Engineer: The target is ferrous iron transport protein A from a Myxococcales bacterium: MPPPSSPPSLARSAPARTLDSLANGASGRVVEVRLDPGDAAWLSAVGIGVGETLTVLRRALLGGPLHIATEAGGEFALGAPLAKGIVVADDP

The starting nanobody, numbered sequentially along the chain, is: QVQLVESGGGLVQAGGSLRLSCAASGYTVTIEAMGWFRQAPGKEREGVAAMFIRSNSELYADSVKGRFTISRDKGKNTVYLQMDSLKPEDTATYYCAAMVRNENGEIIAQWGQGTQVTVSS

The predicted pose of the binder on its target:
């Protein structure tokens, strides 16, 4: 008898947080991308996707873009909607 | 199957401008994102700018932000890359790329053949 009384949270018990919540200089491994599939596919092509480690370089003021580096060394300005759709975890 | 045709590349002096265009044509499919990658000799292909259609969002490499502007022609599957204040470091083959949803609902990447941009000092 399966007891699915509540929807399973696929978020892990470890702190899963959006990319824009990391401090400057911090890194996180992408564990989920909550964006339209085409947006996610484009981001994956530039090294922003599940399994990739991203580093926050700096952030603009007042909700401006988040600047990040990929493992390959590419640097990108991500607007808030994109950054909030990328879920990361710290490596243990 | 979508075909991507780039135009607008060429030779330009540093400080100059070029405007690239990319027209998507072909079968009836939904284009979810379009934009530009570039590759210089001896370097890996890198993302330059993207337009995300449904979210109406843009992405820029930091190396071009403030100098390059992506835009689209609504009603047509055409994107443009306005490249201002060009530097020799911008010399590369520029590829249009699109993320398209096929008839099976799958997202696939389509690439253009590339157009050369050469910026002389």
């Amino acid at each position: 008898m399966p007891p699915p009384s509540s929807p399973p949270s696929l978020a892990r018990s470890a702190p899963a947080r959006t990319l824009d919540s990391l401090a400057n200089g911090a890194s996180g491994r992408v564990v989920e991308v909550r964006l339209d599939p085409g947006d996610a596919a484009w981001l994956s092509a530039v090294g922003i996707g599940v399994g990739e480690t991203l580093t926050v370089l700096r952030r603009a003021l007042l909700g401006g873009p988040l600047h990040i580096a990929t493992e390959a060394g590419g640097e990108f300005a991500l607007g808030a909607p994109l950054a909030k759709g990328i879920v990361v975890a710290d490596d243990p | 199957q979508v075909q991507l045709v780039e135009s607008g590349g060429g030779l330009v002096q540093a400080g100059g401008s070029l405007r690239l265009s990319c027209a998507a044509s072909g079968y009836t499919v939904t284009i979810e994102a379009m934009g530009w990658f570039r590759q210089a000799p001896g370097k890996e292909r890198e993302g330059v700018a993207a337009m995300f259609i449904r979210s109406n969002s843009e992405l820029y490499a930091d190396s071009v932000k403030g100098r390059f502007t992506i835009s689209r022609d609504k009603g047509k599957n055409t994107v443009y890359l306005q490249m201002d204040s060009l530097k020799p470091e911008d010399t590369a083959t520029y590829y249009c790329a699109a993320m398209v949803r096929n008839e099976n609902g799958e997202i696939i990447a389509q690439w253009g053949q590339g157009t050369q941009v050469t910026v002389s000092s």

Analyst: All structures here are computed, and their effects on binding are predicted rather than measured.

Engineer: Will L59K let the binder engage the target more strongly? L59, in CDR2, rests against the target's L43, F76 and L78.

Analyst: No, it is predicted to bind far less strongly, and no reliable pose emerges. Burying a charge in that hydrophobic patch is probably costly.

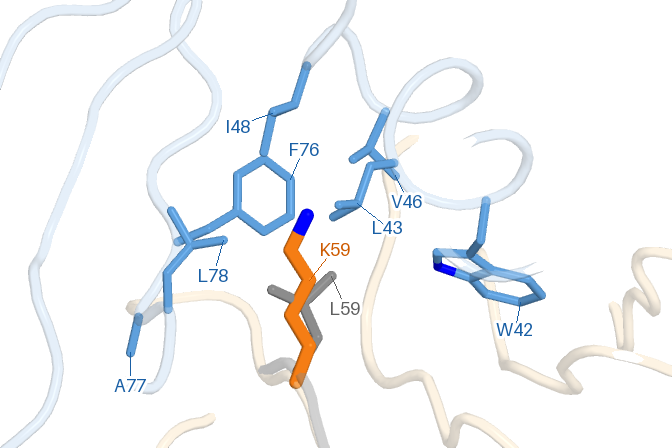
L59K laid onto the earlier pose near target L43, F76 and L78, with the old side chain gray, the new one orange and target residues blue. Only one of the repeated predictions is pictured each time, with dashes for its possible hydrogen bonds; the description keeps to bonds found in a majority of the models.

Engineer: Is I107G a gain, a loss or neutral? This CDR3 isoleucine covers target P37 and G38.

Analyst: A large predicted loss, with the binder's placement uncertain. Glycine leaves nothing to cover the start of that helix and may also loosen the loop.

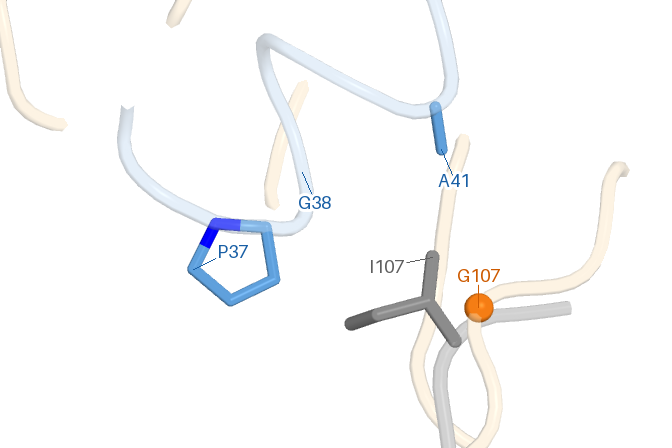
I107G beside target P37, G38 and A41.

Engineer: Briefly, A50F and binding? A50, in CDR2, touches target W42.

Analyst: It greatly impairs predicted binding and yields no dependable pose. A phenyl ring probably takes up space the tryptophan needs.

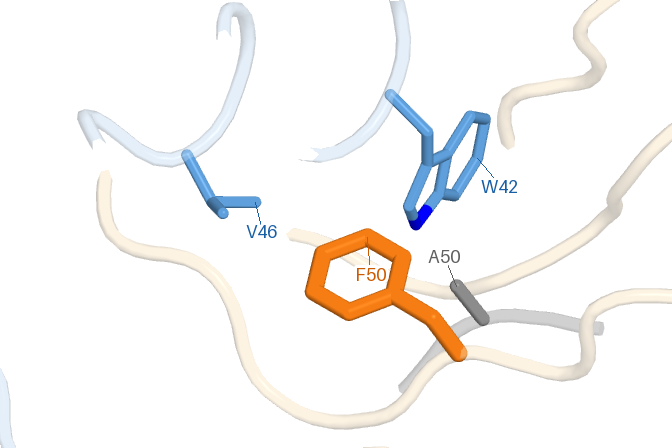
A50F beside target W42 and V46.

Engineer: Will F52L strengthen binding? This CDR2 ring contacts target D39, W42, L43 and L82.

Analyst: No, predicted binding weakens, and the pose is unsettled. Leucine is still hydrophobic, but may not span those residues as a broad ring does.

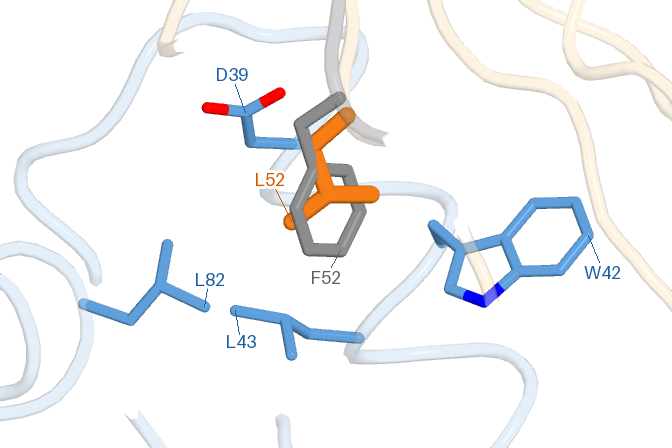
F52L among target D39, W42, L43 and L82.

Engineer: How would you label A33Y? A33, in CDR1, also lies against target W42.

Analyst: A large predicted loss, without a trustworthy pose. As at position 50, a ring seems to crowd the tryptophan.

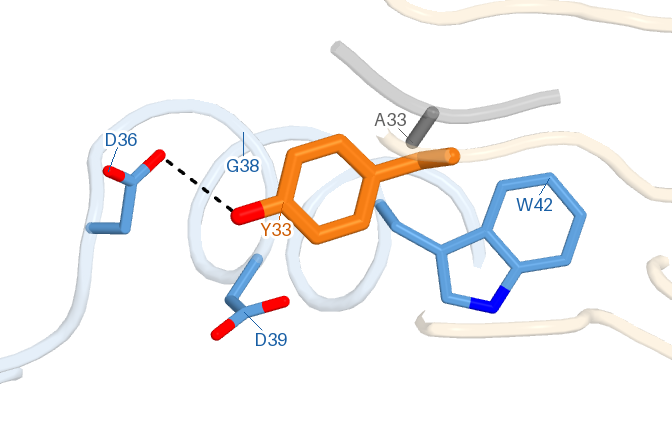
A33Y near target G38, D39 and W42.

Engineer: And R54G? This CDR2 arginine leans on target D36.

Analyst: It impairs predicted binding and leaves the pose in doubt. Losing both a long side chain and a positive charge beside the aspartate is a plausible cause.

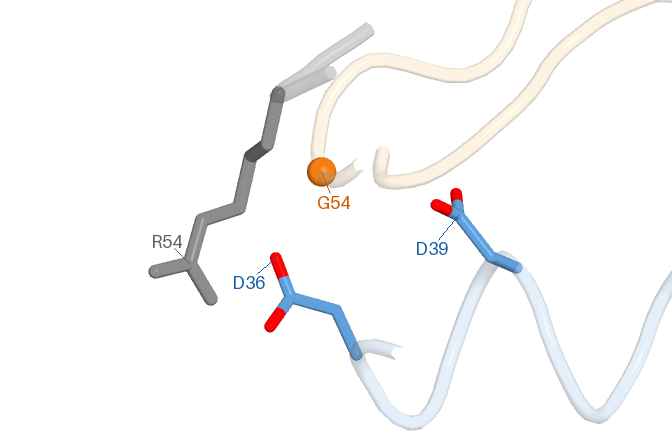
R54G near target D36 and D39.

Engineer: Will E58L make the binder hold more tightly? E58, in CDR2, only grazes target L82.

Analyst: No, less tightly by prediction, and no clear pose forms. So slight a contact doesn't explain the loss.

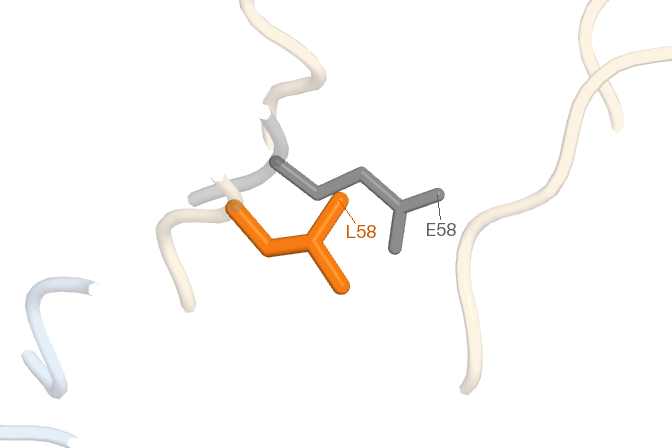
E58L, with no target residue close enough to be drawn.

Engineer: Gain, loss or neutral for E32Y? This CDR1 glutamate touches target G38.

Analyst: A large predicted gain, making this candidate the best design so far. Y32 covers target D36, P37 and G38. The swap probably helps by adding a broad surface and removing a negative charge near target D36 and D39.

The binder's S57 also meets target P81, and its E58 forms a backbone hydrogen bond with G79. Meanwhile, binder S55 loses its hydrogen bond to D39, L59 its contact with L43, and D62 its contact with F76.

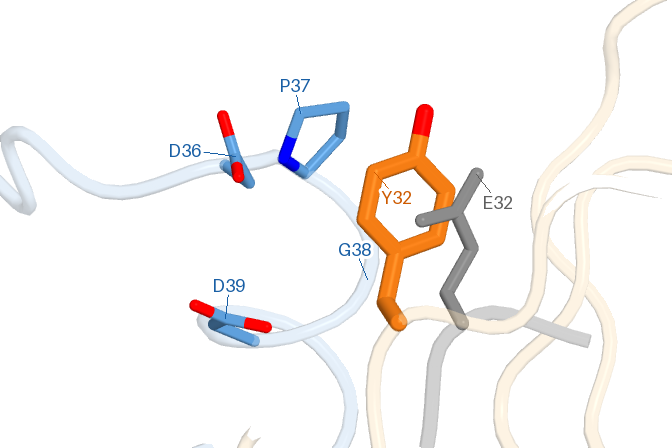
E32Y beside target D36, P37, G38 and D39.

Engineer: With Y32 kept, what does F52A do? F52 still sits among target D39, W42, L43 and L82.

Analyst: It severely impairs predicted binding, with no convincing pose. A methyl group likely leaves a cavity where the ring was.

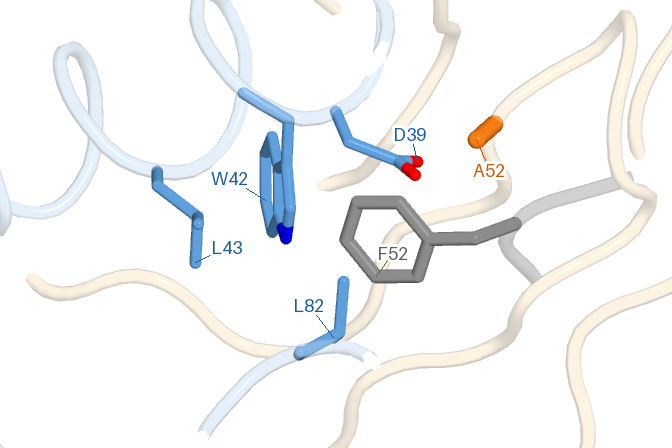
F52A among target D39, W42, L43 and L82.

Engineer: Will S57R give a stronger grip? This CDR2 serine nestles against target P81 and L82.

Analyst: No, a far weaker one is predicted. R57 keeps P81 but loses L82. Binder S55 and D62 recover some contacts, but Y32 leaves target D36 and P37, and E58 loses its bond to G79. The long, charged side chain seems to shift the binder.

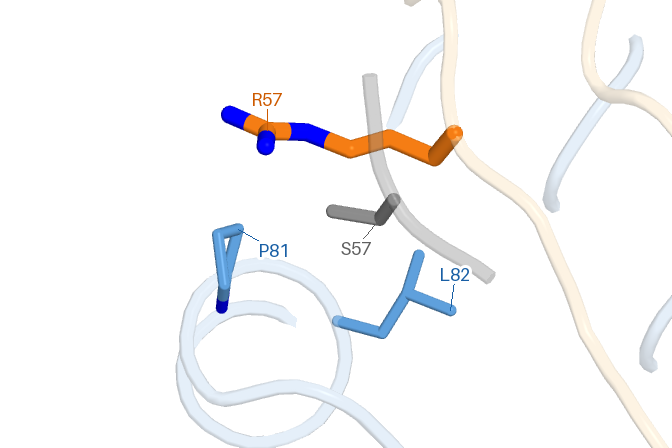
S57R beside target P81 and L82.

Engineer: How do you label M34V? M34, in CDR1, just brushes target W42.

Analyst: A large predicted loss. Valine brushes W42 too, while binder Y32 loses target P37 and binder D62 gains contacts with F76 and A77. These small changes hardly explain the drop. This position usually faces a nanobody's core, so the swap may disturb the loop's support.

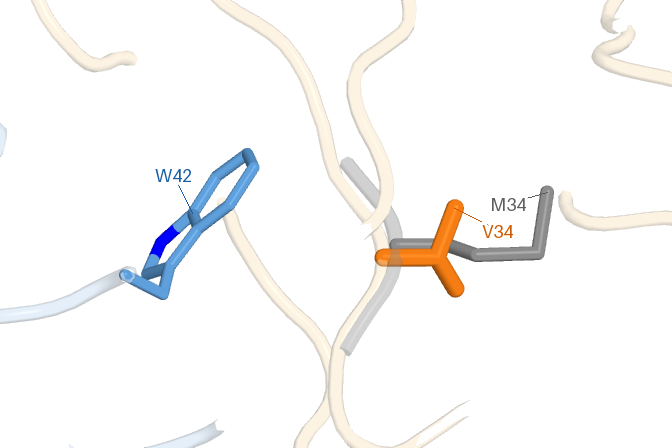
M34V near target W42.

Engineer: Briefly, S55Y? This CDR2 serine now makes only glancing contact with target P81 and L82.

Analyst: It improves predicted binding, so Y32 with Y55 becomes the best design so far. Y55 lies against target L35, D39 and L82 and hydrogen-bonds to the backbone of D36. The binder's A33 backbone gains a hydrogen bond to D39, though Y32 loses P37. Tyrosine likely suits this spot because it offers both a nonpolar ring and a polar tip.

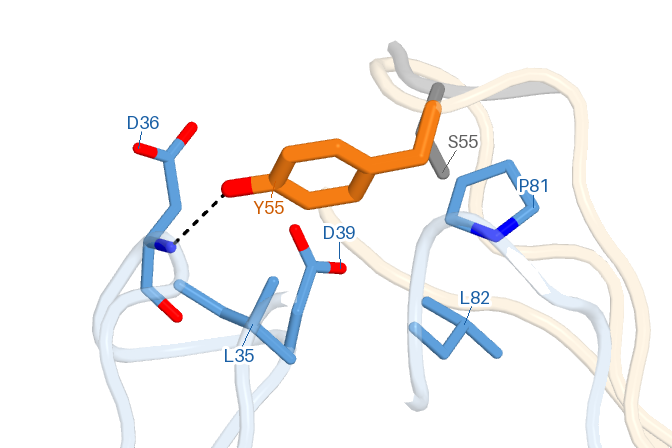
S55Y among target L35, D36, D39 and L82.

Engineer: On that design, will G35K strengthen binding? The binder's G35, in CDR1, scarcely reaches target W42.

Analyst: No, predicted binding is much weaker, with no reliable pose. The glycine probably provides clearance for the tryptophan, which a long, charged lysine would take away.

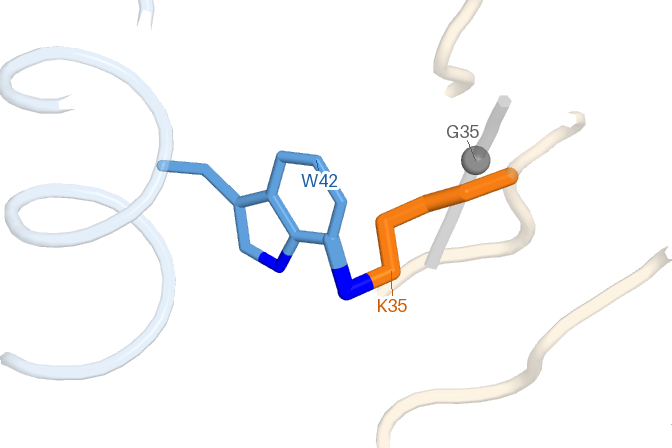
G35K near target W42.

Engineer: What label does F52L get with both tyrosines present? F52 still contacts target D39, W42, L43 and L82.

Analyst: A large predicted loss, again with an uncertain pose. The added tyrosines apparently cannot make up for the missing ring.

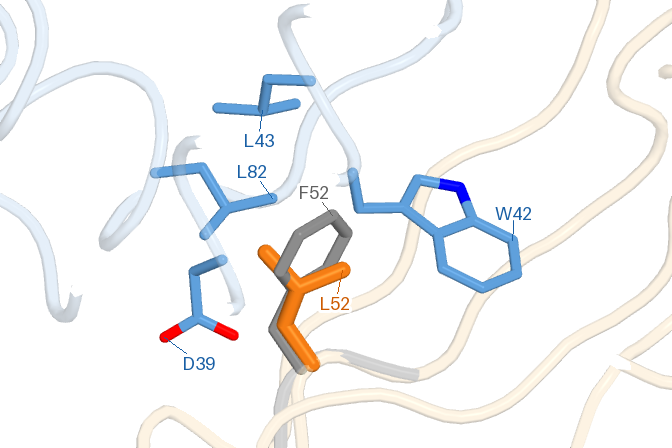
F52L in the two-tyrosine design, among target D39, W42, L43 and L82.

Engineer: And Y32L? Y32 currently covers target D36, G38 and D39.

Analyst: It impairs predicted binding. Leucine only skims those residues. Binder R101 gains a salt bridge to D36, but R54 loses its packing there and A33 its hydrogen bond to D39. Being uncharged seems insufficient at position 32, and the ring's reach probably matters too.

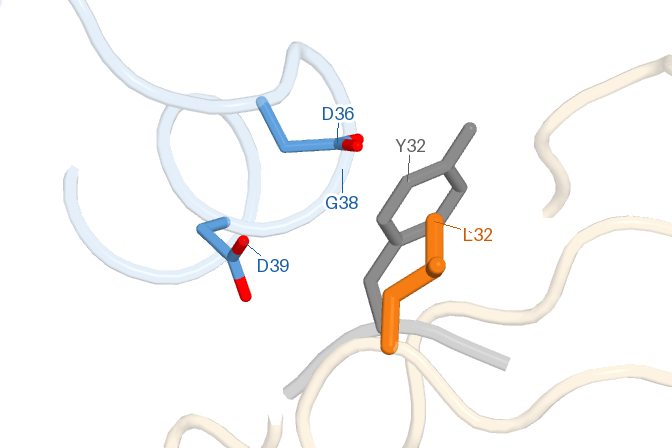
Y32L beside target D36, G38 and D39.

Engineer: Will S57T engage the target more strongly? The serine still sits against target P81 and L82.

Analyst: No, about as strongly in the prediction, so serine stays. Threonine keeps both contacts, although binder Y55 loses L82. There appears to be room for one extra methyl, without benefit.

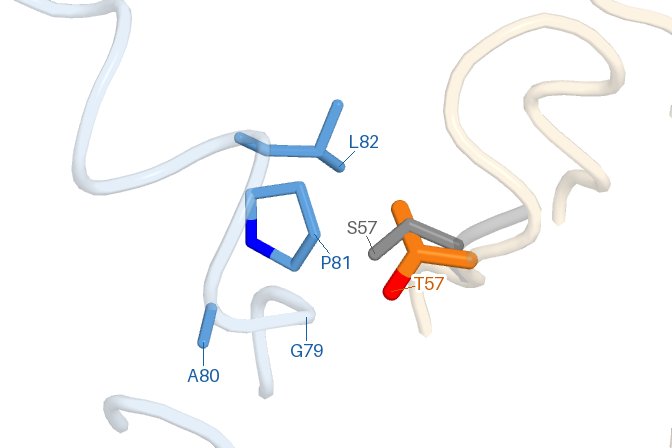
S57T beside target P81 and L82.

Engineer: Gain, loss or neutral for M99Y? This CDR3 methionine lies along target G38, A41 and W42.

Analyst: Predicted neutral, so methionine stays. Tyrosine touches the same residues, suggesting that either side chain covers this helix face adequately.

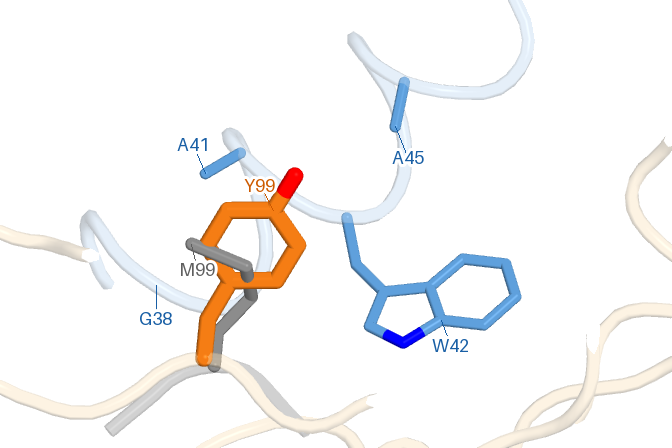
M99Y along target G38, A41 and W42.

Engineer: Briefly, S57Y, replacing that serine against target P81 and L82?

Analyst: It sharply impairs predicted binding, and no dependable pose emerges. Taken with arginine and threonine, this suggests that only small side chains fit here.

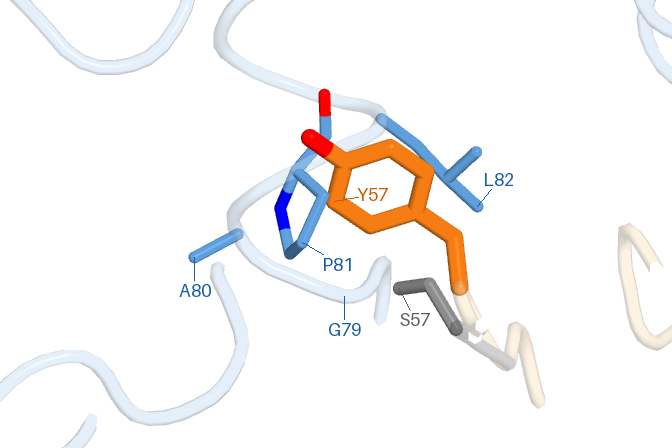
S57Y laid onto the earlier pose near target G79, A80, P81 and L82.

Engineer: Which design is best overall?

Analyst: E32Y/S55Y, predicted to bind far better than the start, with a confidently modelled interface: QVQLVESGGGLVQAGGSLRLSCAASGYTVTIYAMGWFRQAPGKEREGVAAMFIRYNSELYADSVKGRFTISRDKGKNTVYLQMDSLKPEDTATYYCAAMVRNENGEIIAQWGQGTQVTVSS

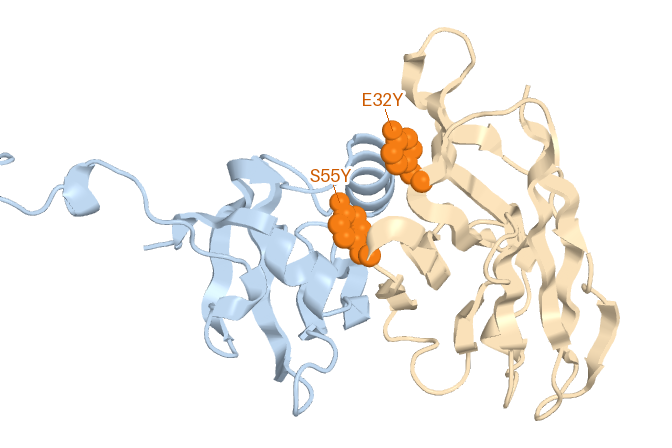
The whole final complex, with the target pale blue, the binder pale orange and the changed side chains Y32 and Y55 as orange spheres.

Engineer: What does this target want from a binder?

Analyst: The predictions favor room around target W42, left by the binder's small A33, G35 and A50, with hydrophobic walls from F37, F52 and M99. Position 52 does best with its ring, while 99 accepts methionine or tyrosine. Around target D36 and D39, they favor tyrosines at 32 and 55, plus R54, which forms a salt bridge with D36. They also favor hydrophobic L59 against target F76 and L78, I107 over P37, and serine or threonine at 57.

Binder E58, Y60 and D62 make backbone hydrogen bonds with target G79, A77 and E75, and D62 forms a salt bridge with R58. Of these three, only E58 was varied.

The predictions argue against bulk at 33, 35, 50 or 57, lysine at 59, and shrinking 52, 54 or 107. They also favor keeping M34 and E58, even though those side chains make little contact with the target.